Interviewer: What surface of the target does the binder cover?

Designer: The target is an aspartyl protease from Bacteroidota. The antibody Fv covers a short, largely hydrophobic helix, a neighbouring strand and loops bearing charged residues. Every structure and binding effect discussed here is computed, not measured.

Interviewer: The target sequence is: MTYKFKREPESGLILVNIEIDNKYELKMILDTGATNTTIDSNALYLLGHDLKDNIGTVEIETANGIIETEVFEIDIFSSLGLSKTNFQIQVYDFLAHGIFSDYNGLLGLDFLEGIKFCIDMNENIITIS

The starting antibody is: VH: EVQLVQSGAEVKKPGESLKISCKGSGYTDTSYLIGWVRQMPGKGLEWMGDIIIDYSKAYYSEKFKVQVTISADKSISTAYLQWSSLKASDTAMYYCARYNFKLGLAMEYWGQGTLVTVSS VL: DIVMTQTPLSLSVTPGQPASISCRSSQSDPGFVLKSIAHWYLQKPGQSPQLLIYETSKRYEGVPDRFSGSGSGTDFTLKISRVEAEDVGVYYCMQRSYLTLTFGQGTKVEIK

A model of the two together, with the target as the first chain:
């Protein structure tokens, strides 16, 4: 499986497309330095996911200290030609923390668990095998 | 039946404050997102902002975010649009609408409109 | 912000004839919705807007089948196969990105 990715124009970060519940699409940053996938709470809300239906909270260590965030279960989470059911994500309010971007989250290593992947920065492709 | 009932028409002078309301009824439980839309005389529709009533979380159009305040009272299923100091250019019809997430965030239900006239 | 450009801005139609309204989005790949979708509304004279077409091509409940929507990418079209007197009003396309939502300028449809 080969996925052609775009780069965020100013930062050069890898942008990937995400599909939630086979209906809604988001852009996210592929972040191999992130263990867990995080979705902007404002975007999740606008997709009709009620945050009171979270399955718990966790503490996350950030560059600015430890924060507490909700954990949410997504029925169908798809990216890079892969689909995961009942996929757990962490939620973070990007706007409340001054993050204003065209992407709505970070796709972490939890999504890639158990697969071999390669990032080719010359061709802007991700190969999954 | 879902209904959105807006407060009545207002005649105001420049510099006065105003708060208009949009009360919802007949909801099933599926959506609490309400948007505000301005229509100036003889002009088209302009989105002003949204509010999630349950959390009183407002989102604003860049054009309107310093001009109005959007708020809610979930206990009476009511959204508000508020000006601290009206200008003659605020003369317009103001609609509220309820989105439906199952319809791709289309504005499914619309209030009857509130005419605001600001003149000296 | 997305700019939604409608053409024509005004349309005068003989009863029973077809009408077609185009809407073009300035953004082909909005960060919130990657599959470009648009919604269509009709505002009849003296009335609030009402939903006609959602998600580009799906007719809202109670909308007659003479109305149809199509489109992909940045280009969206609303067609009325046979215009009737009750179809008079202003038609708006609309698209949402993340925190922003934009209506087209409107297309006024009249009977001549």
């Amino acid at each position: 499986m080969t996925y052609k990715f775009k780069r965020e124009p100013e930062s050069g970060l890898i942008l990937v497309n995400i599909e939630i519940d086979n209906k809604y699409e988001l852009k996210m940053i592929l972040d191999t330095g992130a263990t867990n996938t995080t979705i902007d709470s404002n975007a999740l809300y606008l997709l009709g996911h009620d945050l009171k239906d979270n399955i718990g909270t966790v503490e996350i260590e950030t560059a600015n200290g430890i924060i507490e965030t909700e954990v949410f279960e997504i029925d169908i989470f798809s990216s890079l030609g892969l689909s995961k059911t009942n996929f757990q994500i962490q939620v973070y309010d990007f706007l409340a923390h001054g993050i204003f971007s065209d992407y709505n989250g970070l796709l972490g290593l939890d999504f890639l668990e158990g697969i071999k992947f390669c990032i080719d920065m010359n061709e802007n492709i991700i190969t999954i095998s | 039946e879902v209904q959105l009932v807006q407060s009545g028409a207002e005649v105001k002078k420049p510099g006065e404050s105003l708060k208009i309301s949009c009360k919802g009824s007949g909801y099933t439980d599926t959506s609490y997102l309400i948007g505000w839309v301005r229509q100036m005389p003889g002009k088209g529709l302009e989105w002003m902002g949204d509010i999630i009533i349950d959390y009183s979380k407002a989102y604003y159009s860049e054009k309107f975010k310093v001009q109005v305040t959007i708020s809610a009272d979930k206990s009476i299923s009511t959204a508000y649009l508020q000006w601290s100091s009206l200008k003659a250019s605020d003369t317009a019809m103001y609609y509220c609408a309820r989105y439906n997430f199952k319809l791709g965030l289309a504005m499914e239900y619309w209030g009857q409109g509130t005419l605001v006239t600001v003149s000296s | 912000d997305i700019v939604m450009t409608q053409t024509p801005l005004s349309l005068s139609v003989t009863p029973g004839q077809p009408a077609s309204i185009s809407c073009r989005s300035s953004q082909s790949d909005p960060g919130f919705v990657l599959k470009s979708i648009a919604h269509w509304y009709l505002q009849k004279p003296g009335q609030s807007p009402q939903l006609l077409i959602y998600e580009t091509s799906k007719r809202y409940e109670g909308v007659p089948d003479r109305f149809s929507g199509s489109g992909s990418g940045t280009d969206f079209t609303l067609k009325i196969s046979r215009v009737e007197a009750e179809d008079v009003g202003v038609y708006y396309c609309m698209q949402r990105s993340y925190l922003t939502l934009t209506f087209g300028q409107g297309t006024k449809v009249e009977i001549k």

How do we refer to positions?

Designer: Numbering runs sequentially along each chain. HC and LC mark the antibody's heavy and light chains; unprefixed residues are the target's. Each variant is compared with the baseline, the best design so far.

Interviewer: Do HC G104Q and LC F32S together raise, lower or preserve binding?

Designer: They lower predicted binding sharply. LC F32 lies against L26, A43, L46 and L47, while HC G104 only grazes K23. The variant has no reliable pose, so its contacts are unknown. Serine probably leaves that hydrophobic patch uncovered, though the glutamine could also contribute.

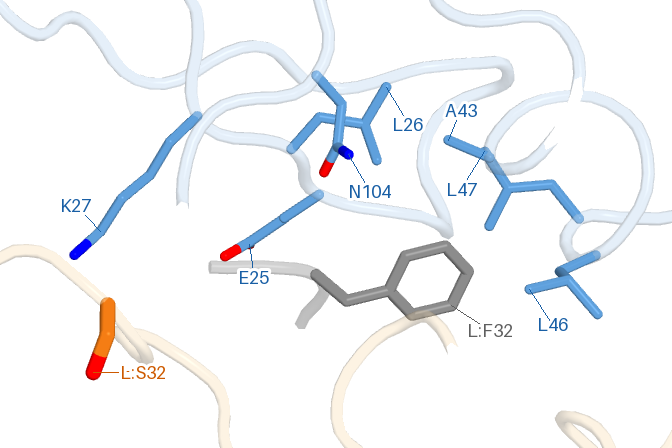
LC F32S, overlaid on the earlier pose near L26, A43, L46 and L47, with the old side chain gray, the new orange and target residues blue. These views use one predicted model apiece and draw its polar contacts as dashes; the text goes by what most predictions agree on, which may be fewer bonds.

Interviewer: What does LC Y98H do to the interaction?

Designer: It loosens the modelled interaction greatly. The tyrosine hydrogen-bonds to D40 and rests against N42, A43, L46 and N104. With histidine, placement becomes uncertain; the shorter, more polar side chain probably cannot both reach D40 and cover the helix.

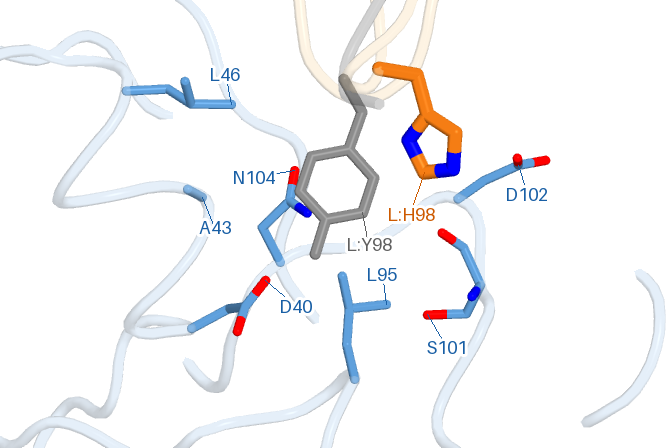
LC Y98H beside D40, A43, L46 and N104.

Interviewer: Do HC L105G and LC G31P bring stronger binding?

Designer: No, predicted binding is far weaker, with no dependable pose. HC L105 brushes L46, and LC G31 skims E25, L26, K27, D102 and N104. Glycine removes a hydrophobic side chain and proline restricts the backbone, so either could disturb its loop.

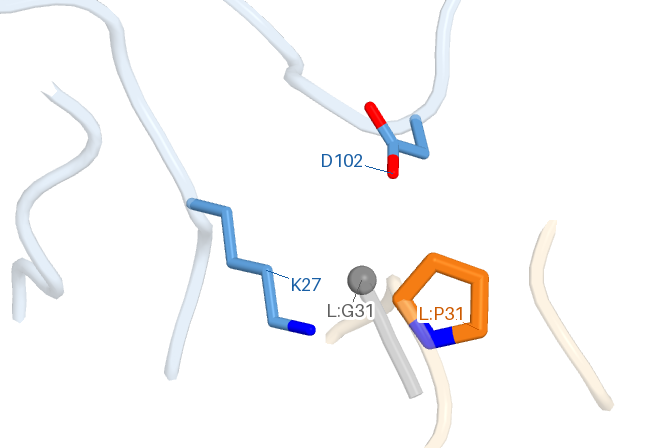
LC G31P near K27 and D102.

Interviewer: How do LC G31P and LC V33L affect affinity?

Designer: Computed affinity decreases steeply. Both original residues touch the strand lightly, LC V33 at E25, and the variant cannot be placed reliably. A second loss involving this proline casts suspicion on it without isolating it.

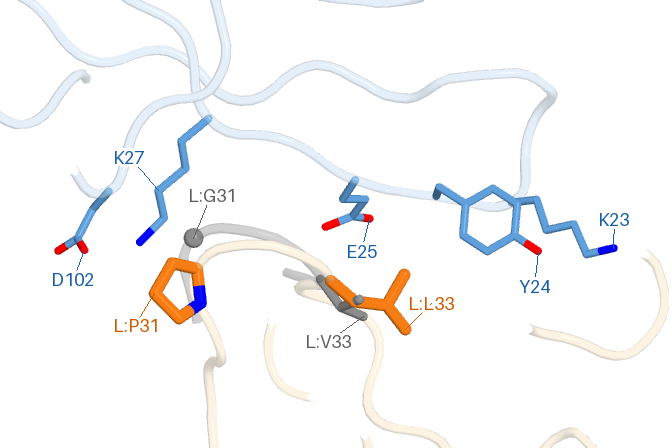
LC G31P and LC V33L near E25, K27 and D102.

Interviewer: Does HC F101H raise, lower or preserve binding?

Designer: It raises predicted binding and enters the baseline. Phenylalanine contacts L46 and G48. Histidine keeps both, adds L47 and hydrogen-bonds to the Y45 backbone; elsewhere, HC Y55 gains contact with K52. A polar ring plausibly suits the helix end, where backbone groups lie exposed.

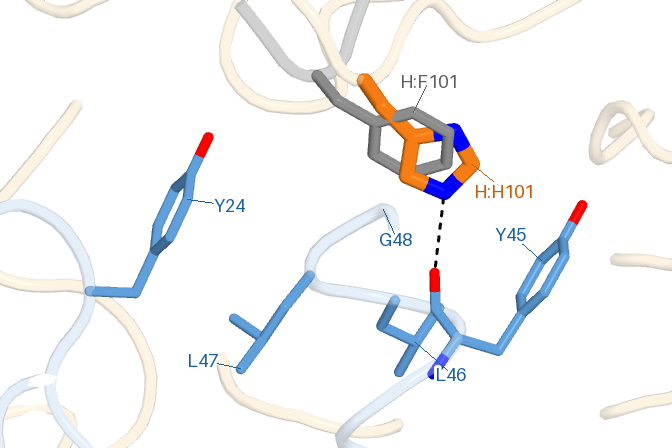
HC F101H beside Y45, L46, L47 and G48.

Interviewer: What do LC G31W and LC Y98H do to the interaction?

Designer: They loosen it severely in the prediction. Tryptophan replaces a glycine skirting E25 to K27, histidine replaces the tyrosine bonded to D40, and no trustworthy pose emerges. LC Y98H is already costly alone, so this says little about tryptophan.

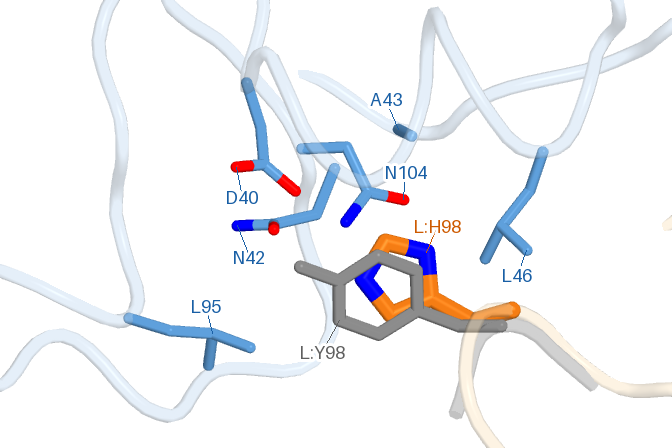
LC Y98H, overlaid on the earlier pose near D40, N42 and L46.

Interviewer: Does HC D29F strengthen binding?

Designer: No, modelled binding weakens greatly. The aspartate has no lasting target contact, and the variant's placement is uncertain. The contacts don't explain this loss.

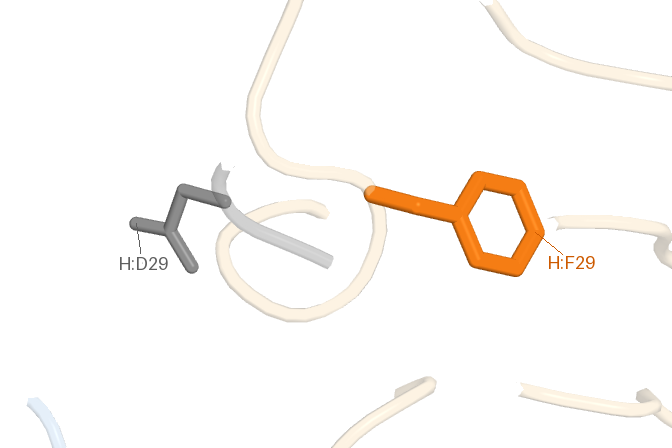
HC D29F, overlaid on the earlier pose, with no target residue close enough to draw.

Interviewer: What is the effect of LC V33I on affinity?

Designer: None is discernible in the prediction, so the baseline stays. Valine just reaches E25 and isoleucine makes no persistent contact, suggesting the extra carbon finds nothing to grip.

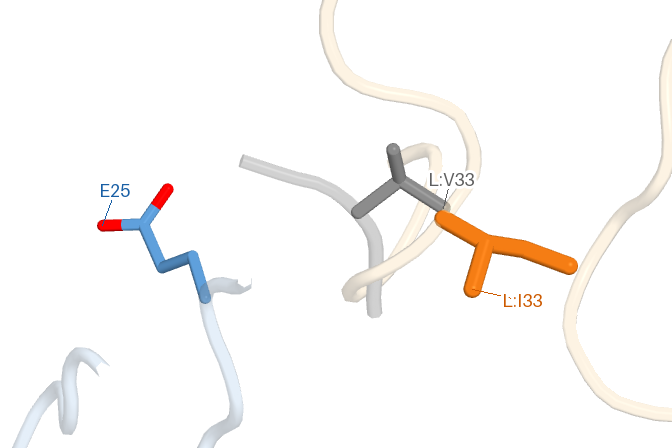
LC V33I near E25.

Interviewer: Do HC S31W and LC G31V raise, lower or preserve binding?

Designer: They raise predicted binding greatly, and both join the baseline. HC W31 bonds to the Y45 backbone, where serine also has a hydrogen bond with Y45, and adds packing against Y45 and G48. LC V31 settles against D102, replacing glycine's glancing contacts. Both may fill unused space, but their contributions can't be separated.

Elsewhere, HC Y32 gains a backbone hydrogen bond to Y45, and LC V33 pairs backbones with E25. HC Y55 moves its packing from K52 to D50, while HC H101 loses its Y45 bond and L46 contact.

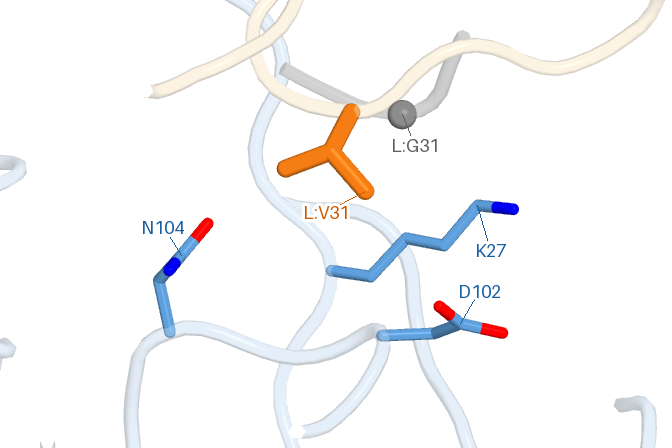
LC G31V near K27, D102 and N104.

Interviewer: What do LC L34Y and LC I37N do to the interaction?

Designer: Nothing notable; the predicted interaction holds, and neither is kept. Tyrosine retains leucine's contact with Y24 and adds a hydrogen bond to the L46 backbone, without evident benefit. Neither residue at LC 37 engages the target steadily.

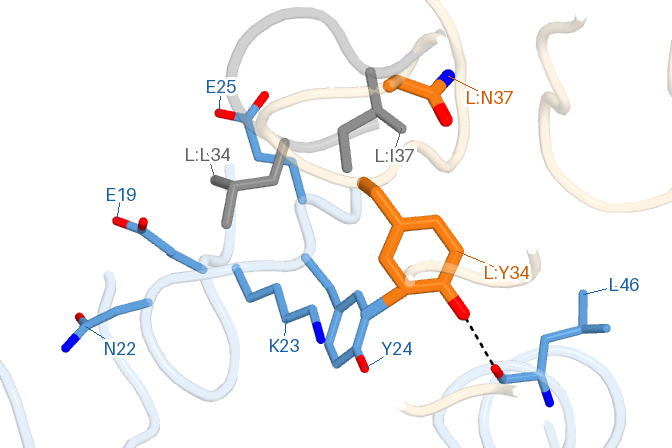
LC L34Y and LC I37N with K23, Y24 and L46.

Interviewer: Do HC W31S and HC H101F bring stronger binding?

Designer: No, expected binding weakens drastically. These reversions remove the tryptophan on Y45 and G48 and the histidine on G48, leaving no convincing pose. LC V31 remains, so it apparently cannot sustain the gain alone.

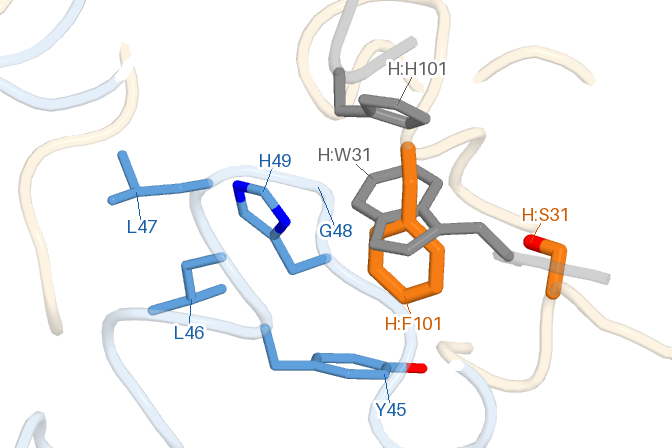
HC W31S and HC H101F around Y45, L46 and G48.

Interviewer: How does LC L34D affect affinity?

Designer: Computed affinity is about unchanged, and leucine stays. Aspartate lies against K23 instead of Y24. The position seems to tolerate quite different chemistry.

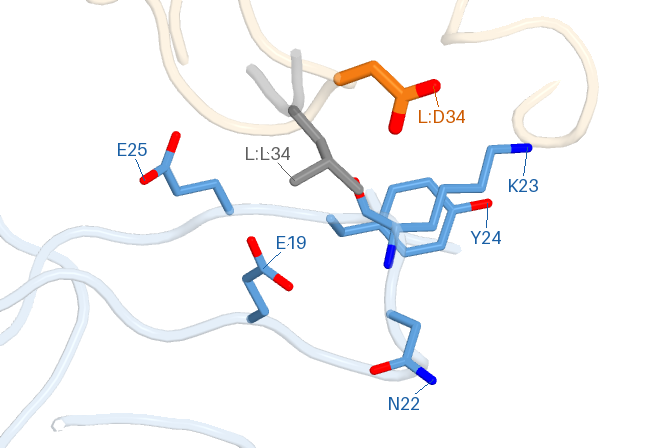
LC L34D beside K23 and Y24.

Interviewer: Do LC R96F and LC L99R raise, lower or preserve binding?

Designer: They lower predicted binding by a wide margin. LC R96 grazes L46, LC L99 leans on L95, and the variant has no settled pose. Putting a charge against L95 may be costly, as may losing the original arginine.

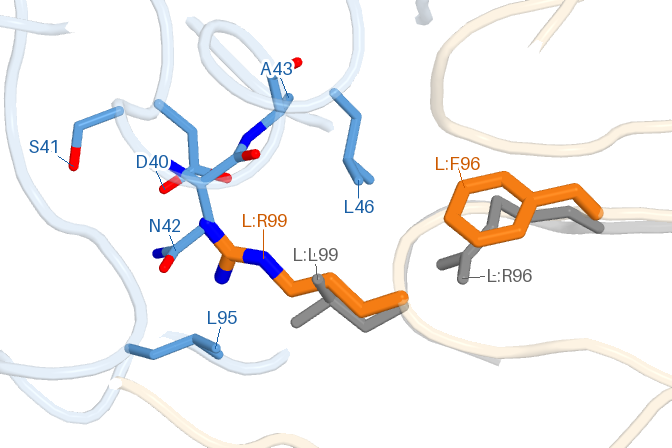
LC R96F and LC L99R, overlaid on the earlier pose near N42, L46 and L95.

Interviewer: What does LC L34Y alone do to the interaction?

Designer: The modelled interaction holds, and the baseline is unchanged. Tyrosine again keeps Y24 and bonds to the L46 backbone. That bond may merely repay the cost of displacing water.

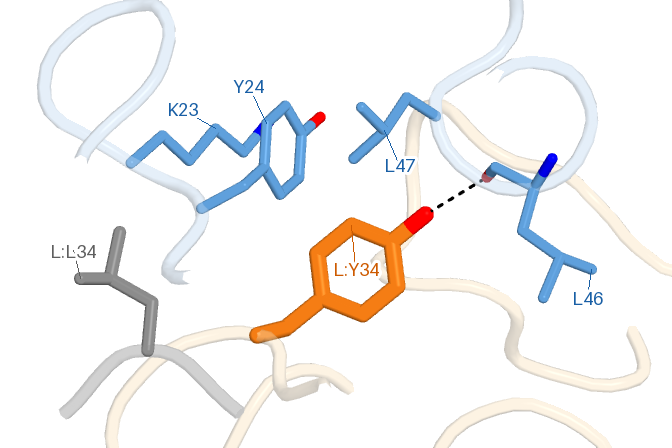
LC L34Y near Y24 and L46, with the old binder overlaid on the new pose.

Interviewer: Do HC I52Y and HC K57H strengthen binding?

Designer: No, predicted binding is much weaker. HC I52 sits against Y45, while HC K57 hydrogen-bonds to N42 and forms a salt bridge with D93. The new contacts are uncertain. Tyrosine may crowd Y45, and the shorter, mostly neutral histidine probably cannot maintain the bridge.

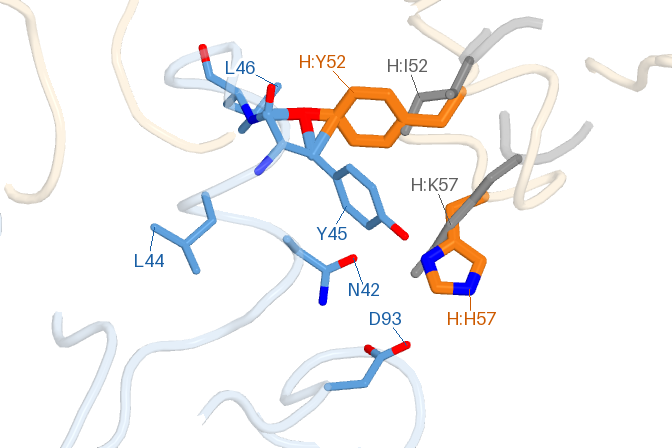
HC I52Y and HC K57H near N42, Y45 and D93.

Interviewer: How do HC Y32H and HC L103V affect affinity?

Designer: There is no discernible predicted effect, and neither is adopted. Histidine keeps the backbone hydrogen bond to Y45, and HC 103 has no steady contact either way. Added contacts from HC H101 to L47 and LC L99 to N42 bring no clear advantage.

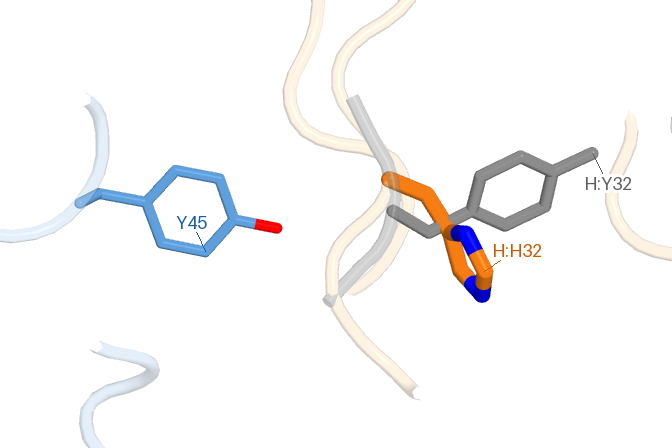
HC Y32H beside Y45.

Interviewer: Which design comes out best overall?

Designer: The one carrying HC S31W, HC F101H and LC G31V. Its predicted binding is far better than the start's, with moderate confidence in the modelled interface.

Its sequence is: VH: EVQLVQSGAEVKKPGESLKISCKGSGYTDTWYLIGWVRQMPGKGLEWMGDIIIDYSKAYYSEKFKVQVTISADKSISTAYLQWSSLKASDTAMYYCARYNHKLGLAMEYWGQGTLVTVSS VL: DIVMTQTPLSLSVTPGQPASISCRSSQSDPVFVLKSIAHWYLQKPGQSPQLLIYETSKRYEGVPDRFSGSGSGTDFTLKISRVEAEDVGVYYCMQRSYLTLTFGQGTKVEIK

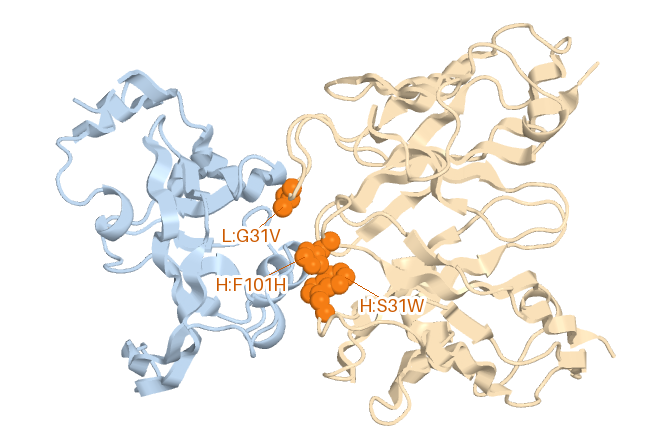
The final complex, with the target pale blue, the binder pale orange and side chains that differ from the start as orange spheres.

Interviewer: What does this target want from a binder?

Designer: The predictions favor aromatic and hydrophobic cover on the helix: LC F32 over A43, L46 and L47, HC I52 and HC W31 on Y45, and HC L105 on L46. Single swaps give the clearest evidence, supporting tyrosine at LC 98, which reaches D40, and histidine over phenylalanine at HC 101, beside G48.

Around that core, the favored design places LC V31 against D102 and LC L99 against L95. It also matches charges: LC D29 with K6 and K27, LC E55 with K23, HC D54 with K52, and HC K57 with D93, though no variant isolates these pairs. LC 34 is permissive.

The predictions disfavor histidine at LC 98 and phenylalanine at HC 29. Paired swaps also suggest avoiding proline at LC 31, a small polar residue at LC 32, arginine at LC 99, and replacing HC I52 and HC K57 together.